Engineer: What is the target?

Analyst: A Bacillales protein containing a chagasin domain, of the I42 proteinase inhibitor family. The site spans a short helix, neighboring strands and loops. Structures are modeled, and every verdict on binding is a prediction from them, not a measurement.

Engineer: The binder is a nanobody, and both chains are numbered sequentially.

Target: MQQVGLESNGQMLTLQVQKQLEILLPSNPTTGYMWVEIHKGDMKFFRLDSSDIITDGSIEQYGKGGHQRWLITSISPGQSDILFRYQQPWDDTTIDQTFQLTVVVSV

Starting binder: QVQLVESGGGLVQAGDSLRLSCAASGRTSRVHAMGWFRQAPGKERERVASIMLVNGTTDYADSVKGRFTISRDNAKRTLYLQMNTLKPEDTAVYYCAAFTMTYNTYWGQGTQVTVSS

Here is the predicted structure of the unmutated complex.
């Protein structure tokens, strides 16, 4: 299973059908900030699933604080973008970072 | 889908205390933050207090620090706002809100709080 982080922001990644991609982004909920899913992509080509925020220090290799984790599962050939914003979820004027990834699904 | 129902509003006098409740139902497992907001007549809605559900971290608007306390009972899926030392400027409709990682915010219908001199 391929894993990517903030270093893949703005990039294009190709997956074959019936493969998975894990996205792991730093997140510190003690600041009131979290990654918000602005565009989840086109479900015809892939499914985007999110899991709980990891904040208990169980992933020390990524430093202090926590992470948000997503799983992309490819379905059929095509291309779509995802877009996440790191912000206070109640205030669109607080956008701190964006994460954009073009996901290409191929045979 | 999350449904939020506020209760506990009313008419009180300056200096009084009041406790608001917000009952959450539906698919609440995806809620990561909740908050109380208020809107006075002729004013924009403002954040009063917020809580991050993963670790309980709270934050307050300056106008209510030291007087209001946000808390949550996870077993009852209920969010509270304890309002002490109420002032006439606290008069507003108070709304409960729930935030998921998706770009959808869930709002209650609000409960009126009126503080007379």
């Amino acid at each position: 299973m391929q894993q990517v982080g903030l270093e893949s922001n703005g990039q294009m990644l190709t997956l074959q059908v019936q493969k998975q991609l894990e996205i792991l982004l730093p997140s510190n909920p003690t600041t009131g900030y979290m990654w918000v899913e602005i565009h989840k992509g086109d479900m015809k080509f892939f499914r985007l699933d999110s899991s709980d925020i990891i904040t208990d220090g169980s992933i020390e290799q990524y430093g202090k604080g926590g992470h948000q984790r997503w799983l992309i599962t490819s379905i059929s050939p095509g291309q779509s973008d995802i877009l996440f914003r790191y912000q206070q979820p109640w205030d669109d004027t607080t956008i701190d970072q964006t994460f954009q990834l073009t996901v290409v699904v191929s045979v | 889908q999350v449904q939020l129902v506020e209760s506990g509003g009313g008419l009180v006098q300056a200096g009084d205390s009041l406790r608001l409740s917000c009952a959450a139902s539906g698919r609440t497992s995806r809620v990561h933050a909740m908050g109380w907001f208020r809107q006075a007549p002729g004013k924009e809605r403002e954040r009063v207090a917020s809580i991050m559900l993963v670790n309980g971290t709270t934050d307050y608007a300056d106008s209510v620090k030291g007087r209001f306390t946000i808390s949550r009972d996870n077993a009852k899926r209920t969010l509270y706002l304890q309002m002490n030392t109420l002032k006439p400027e606290d008069t507003a409709v108070y709304y409960c809100a729930a935030f998921t990682m998706t770009y959808n915010t869930y709002w209650g219908q609000g409960t009126q709080v009126t503080v007379s001199s």

Are the binder mutations Arg30→Asn and Ala33→Ser likely to hurt?

Analyst: Yes, predicted binding is far worse. In CDR1, Arg30 only grazes target Ser50, and Ala33 grazes target Pro89 and Trp90. The variant has no reliable pose to explain the drop.

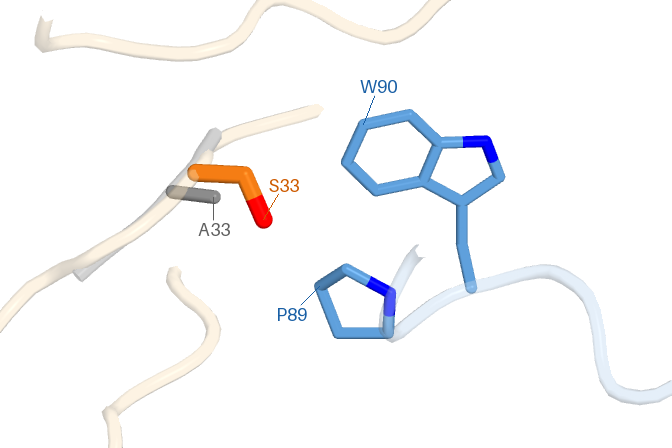
Ala33→Ser near target Pro89 and Trp90, with the old side chain gray, the new orange and the target blue. Throughout, dashed lines are the polar contacts of just the one model drawn; a bond that most other predictions lack is treated as absent in the text.

Engineer: Does Ser50→Ala with Tyr103→Asn outperform the incumbent, our best design so far?

Analyst: It does in the prediction, and takes over. CDR2's Ala50 still lies against target Trp90, which gains contact with binder Asp59. In CDR3, Asn103 gives up tyrosine's hydrogen bond to target Asp92, keeps Val36 and Ile38, and adds a backbone hydrogen bond with Glu37. Smaller side chains may allow closer seating, though either mutation could be responsible.

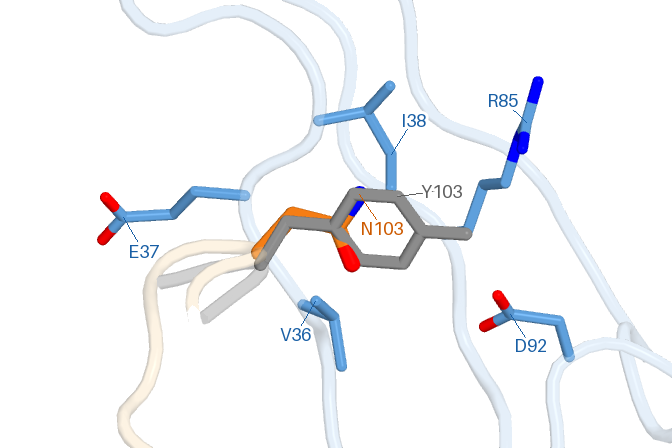
Tyr103→Asn beside target Val36, Glu37, Ile38 and Asp92.

Engineer: Is Asn55→Leu with Asp59→Asn better, worse or the same?

Analyst: About the same, as modeled, so the incumbent stays. In CDR2, Leu55 keeps target Pro29 but loses Thr30, while Asn59 still touches Trp90. Aspartate's charge seems dispensable here.

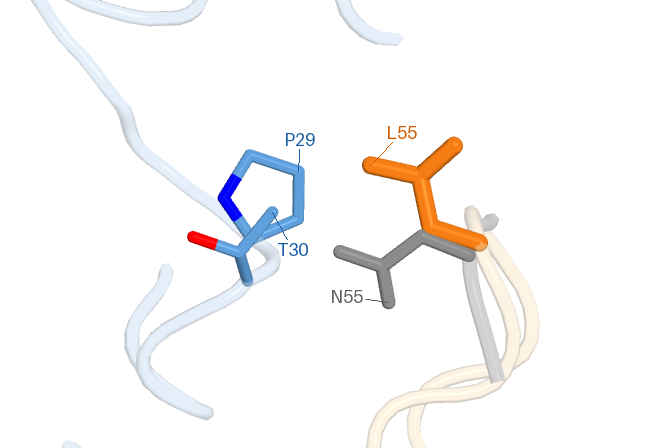
Asn55→Leu beside target Pro29 and Thr30.

Engineer: After Ala33→Phe and Asp59→Ser, does the binder attach better?

Analyst: No, it is expected to attach far less well. Both original residues touch target Trp90. A phenyl ring might crowd that spot, but no dependable pose emerges to show it.

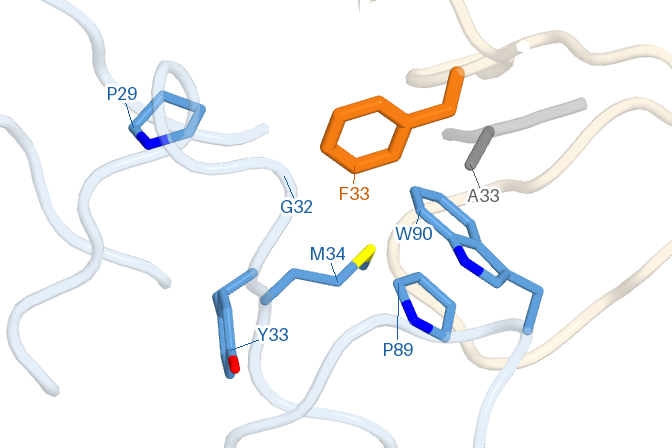
Ala33→Phe near target Met34, Pro89 and Trp90.

Engineer: If the incumbent acquires Ser29→Thr and Phe99→Lys, which way does binding move?

Analyst: Sharply downward, the model predicts. CDR1's Ser29 only brushes target Asp52, whereas CDR3's Phe99 rests on Pro89 and Trp90. Putting a charge against those rings is plausibly costly, but the variant's placement is uncertain.

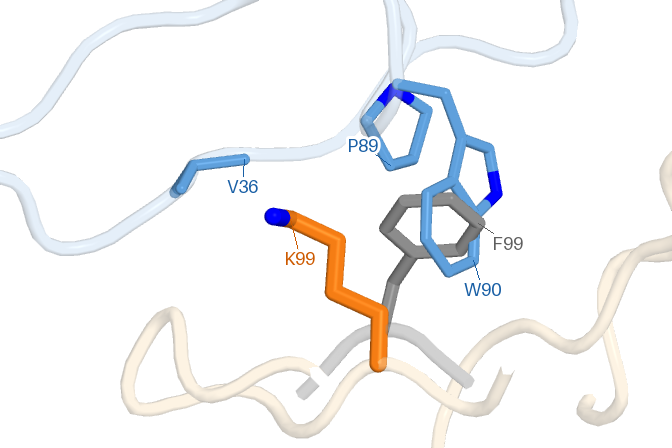
Phe99→Lys near target Pro89 and Trp90.

Engineer: Does Val54→Leu with Asp59→Ile bind more tightly?

Analyst: No, computed binding is weaker. CDR2's Val54 touches target Pro29 and Thr55, while Leu54 finds no lasting partner. Ile59 keeps Trp90 and adds Gly32, but binder Ala33 loses Pro89 and Trp90. The extra bulk may unsettle the surrounding fit.

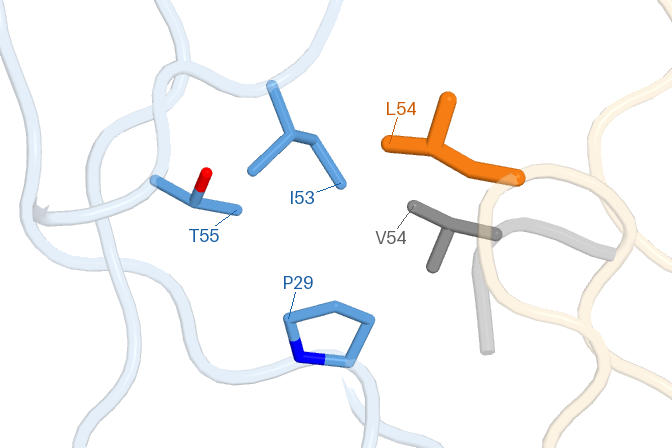
Val54→Leu near target Pro29, Ile53 and Thr55.

Engineer: Are Ala33→Thr and Asp59→Ser likely to hurt?

Analyst: Yes, badly, by prediction. Two contacts with target Trp90 are again altered, and no trustworthy pose results. Since Ser59 also accompanied Phe33, I can't separate the positions' effects.

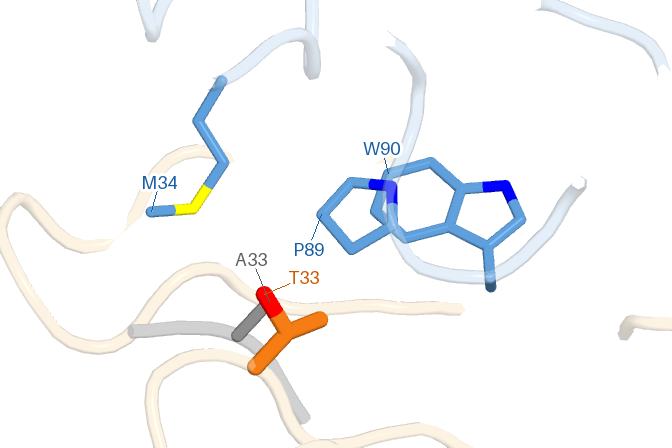
Ala33→Thr near target Met34, Pro89 and Trp90.

Engineer: Does Ala33→Lys with Met101→Tyr outperform the incumbent?

Analyst: No, it is predicted to fall far short. CDR3's Met101 lies against target Met34, Ser50 and Trp70, and bonds backbone to backbone with Glu37. A rigid ring may fit there poorly, as may lysine beside Trp90, though there is no credible pose to check.

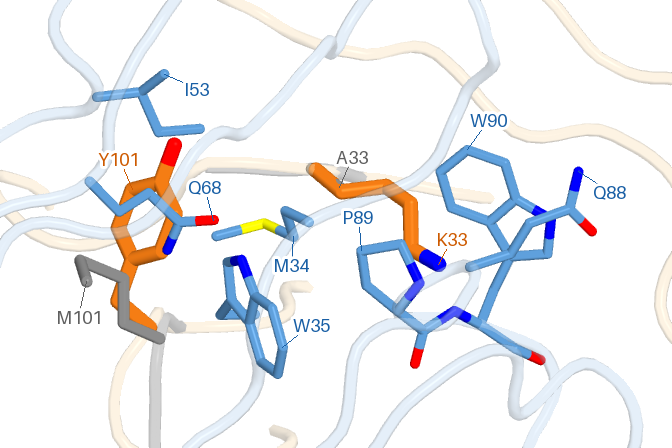
Met101→Tyr and Ala33→Lys laid onto the earlier pose, near target Met34, Gln68 and Trp90.

Engineer: Is His32→Lys with Asn104→Asp better, worse or the same?

Analyst: Better, as modeled, and both are carried forward. CDR1's Lys32 retains histidine's contact with target Met34 and adds a salt bridge to Asp52. CDR3 position 104 has no persistent contact either way. That points toward lysine's reach and charge, without isolating it.

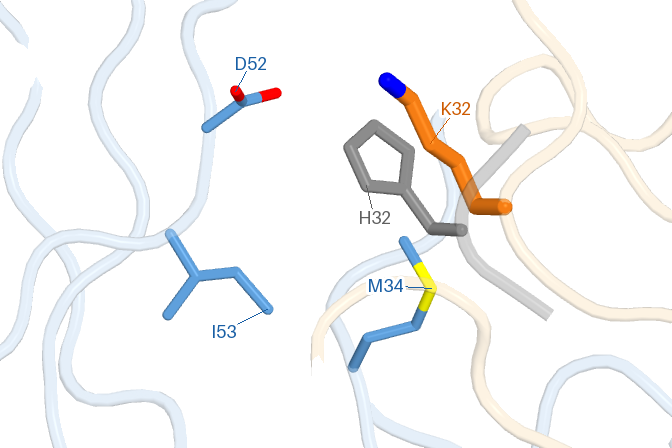
His32→Lys beside target Met34 and Asp52.

Engineer: After Ile51→Met and Asn55→Glu, does it attach better?

Analyst: Yes, it is expected to, making this the incumbent. CDR2 position 51 only skims target Trp90, before and after. Glu55 settles against Pro29 and Thr30, which Asn55 by now merely grazes. Binder Thr57 gains a hydrogen bond to target Thr30's backbone, and Asp59 one to Trp90, although Val54 loses Pro29. CDR2 seems better seated overall.

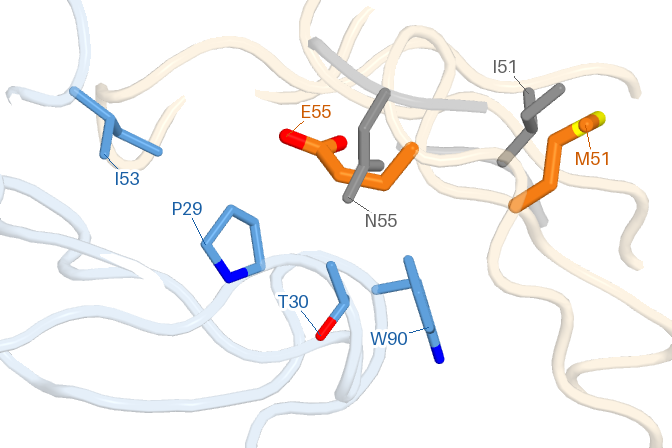
Asn55→Glu and Ile51→Met near target Pro29, Thr30 and Trp90.

Engineer: Which way would Ala33→Ile with Val54→Ala move binding?

Analyst: Steeply downward, in the prediction. Ile33 trades target Trp90 for Gly32, Met34 and Pro89, while binder Met52 loses Gly32, Pro89 and Trp90. Position 54 has no stable contact either way. Isoleucine appears to displace its methionine neighbor.

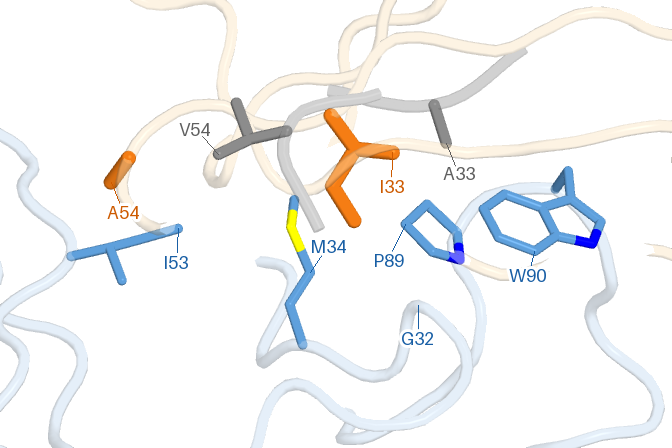
Ala33→Ile and Val54→Ala, with target Gly32, Met34, Pro89 and Trp90.

Engineer: Does Met52→Asn with Glu55→Phe bind more tightly?

Analyst: No, modeled binding is much weaker. CDR2's Met52 spans target Pro29, Gly32, Met34, Pro89 and Trp90. Asn52 keeps only Trp90 and Gly32, hydrogen bonding to the latter's backbone. Phe55 swaps Thr30 for Ile53, and binder Asp59 and Asn103 lose their hydrogen bonds. A short polar side chain probably can't replace methionine's broad nonpolar coverage.

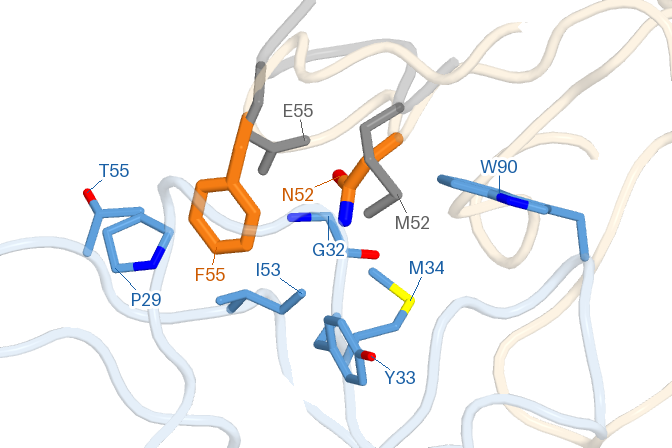
Met52→Asn and Glu55→Phe among target Pro29, Gly32, Ile53 and Trp90.

Engineer: Are Ala33→Ile and Glu55→Phe likely to hurt?

Analyst: Yes, the predicted loss is large. Ile33 adds target Gly32, Met34 and Pro89, and Phe55 trades Thr30 for Ile53, Thr55 and Ile59. Yet binder Met52 leaves Pro89 and Trp90, and Thr57 loses its bond to target Thr30. The new contacts apparently don't repay those they displace.

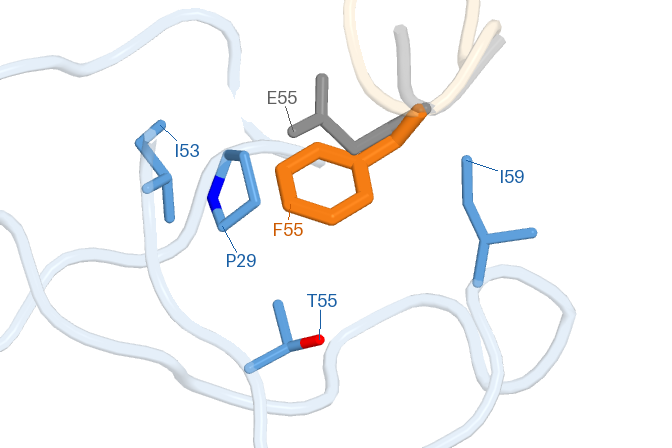
Glu55→Phe near target Pro29, Ile53, Thr55 and Ile59, with the old binder laid onto the new pose.

Engineer: Does Glu55→Ile with Phe99→Tyr outperform the incumbent?

Analyst: No, it is computed to do far worse. Ile55 keeps target Pro29 and Thr30, Tyr99 keeps Pro89 and Trp90, and binder Asn103 loses its backbone bond with Glu37. Tyrosine's hydroxyl may suit that nonpolar patch poorly, but the contacts hardly explain so large a drop.

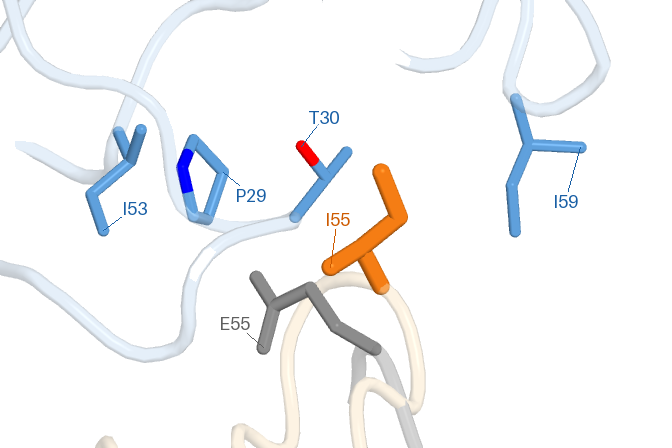
Glu55→Ile near target Pro29 and Thr30.

Engineer: Is Ala33→Met with Asn103→Tyr better, worse or the same?

Analyst: Far worse, by prediction, and the pose shifts. Met33 adds target Gly32, Met34 and Pro89, while binder Met52 loses Gly32, Pro89 and Trp90, echoing the isoleucine steps. Tyr103 touches target Val36 and Ile38 but lacks asparagine's backbone bond with Glu37.

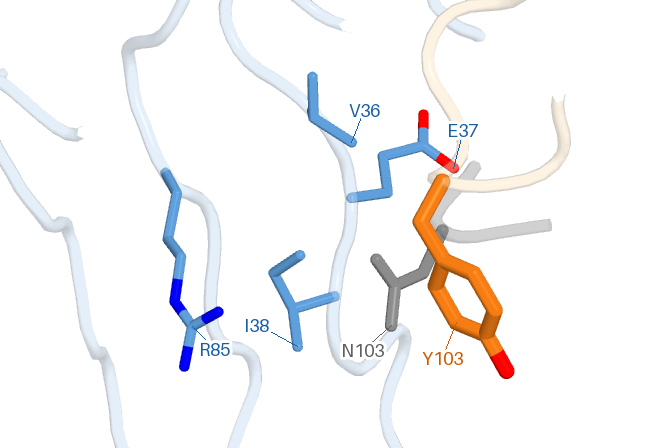
Asn103→Tyr beside target Val36, Glu37 and Ile38.

Engineer: After Asp59→Arg and Asn103→Tyr, does it attach better?

Analyst: No, expected binding is much poorer. The residues hydrogen bonded to target Trp90 and Glu37 both give way to bulkier ones. Without a convincing pose, the cause remains open.

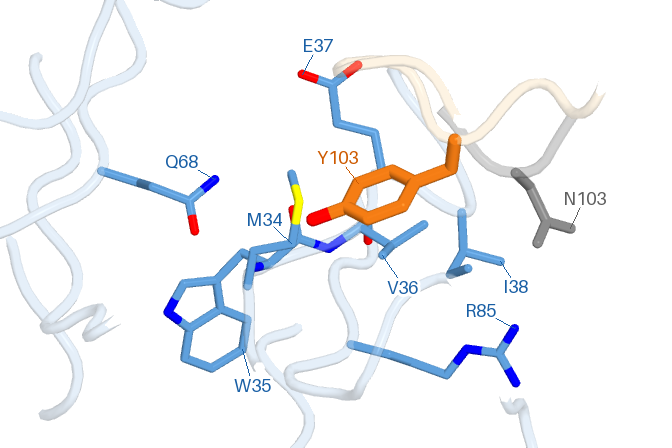
Asn103→Tyr laid onto the earlier pose, near target Val36, Glu37 and Ile38.

Engineer: Which design is best overall?

Analyst: The one carrying His32→Lys, Ser50→Ala, Ile51→Met, Asn55→Glu, Tyr103→Asn and Asn104→Asp. Its modeled interface is confident, and its predicted binding far better than the start's.

Final binder: QVQLVESGGGLVQAGDSLRLSCAASGRTSRVKAMGWFRQAPGKERERVAAMMLVEGTTDYADSVKGRFTISRDNAKRTLYLQMNTLKPEDTAVYYCAAFTMTNDTYWGQGTQVTVSS

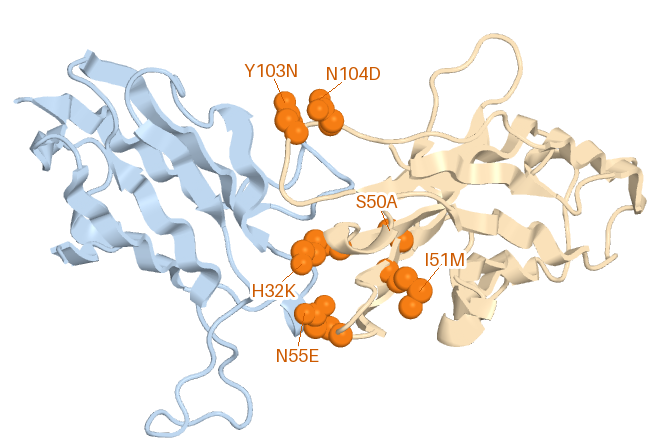
The final complex, with the target pale blue, the binder pale orange and side chains that differ from the start as orange spheres.

Engineer: So what does this target want?

Analyst: The predictions favor enclosing target Trp90 with small binder residues at 33 and 50, flexible, nonpolar Met52 and aromatic Phe99, joined by framework Arg47 and hydrogen-bonding Asp59. On one flank, Glu55 and Thr57 meet target Pro29 and Thr30. On the other, Met101 and compact Asn103 pair backbones with target Glu37. Lys32 covers target Met34, though its salt bridge doesn't persist in the final model.

They disfavor enlarging Ala33, adding polarity at 52 or 99, and placing bulky residues at 59 or 103. Since the mutations come in pairs, these remain inferences, best supported at 33, where every replacement accompanies a large predicted loss.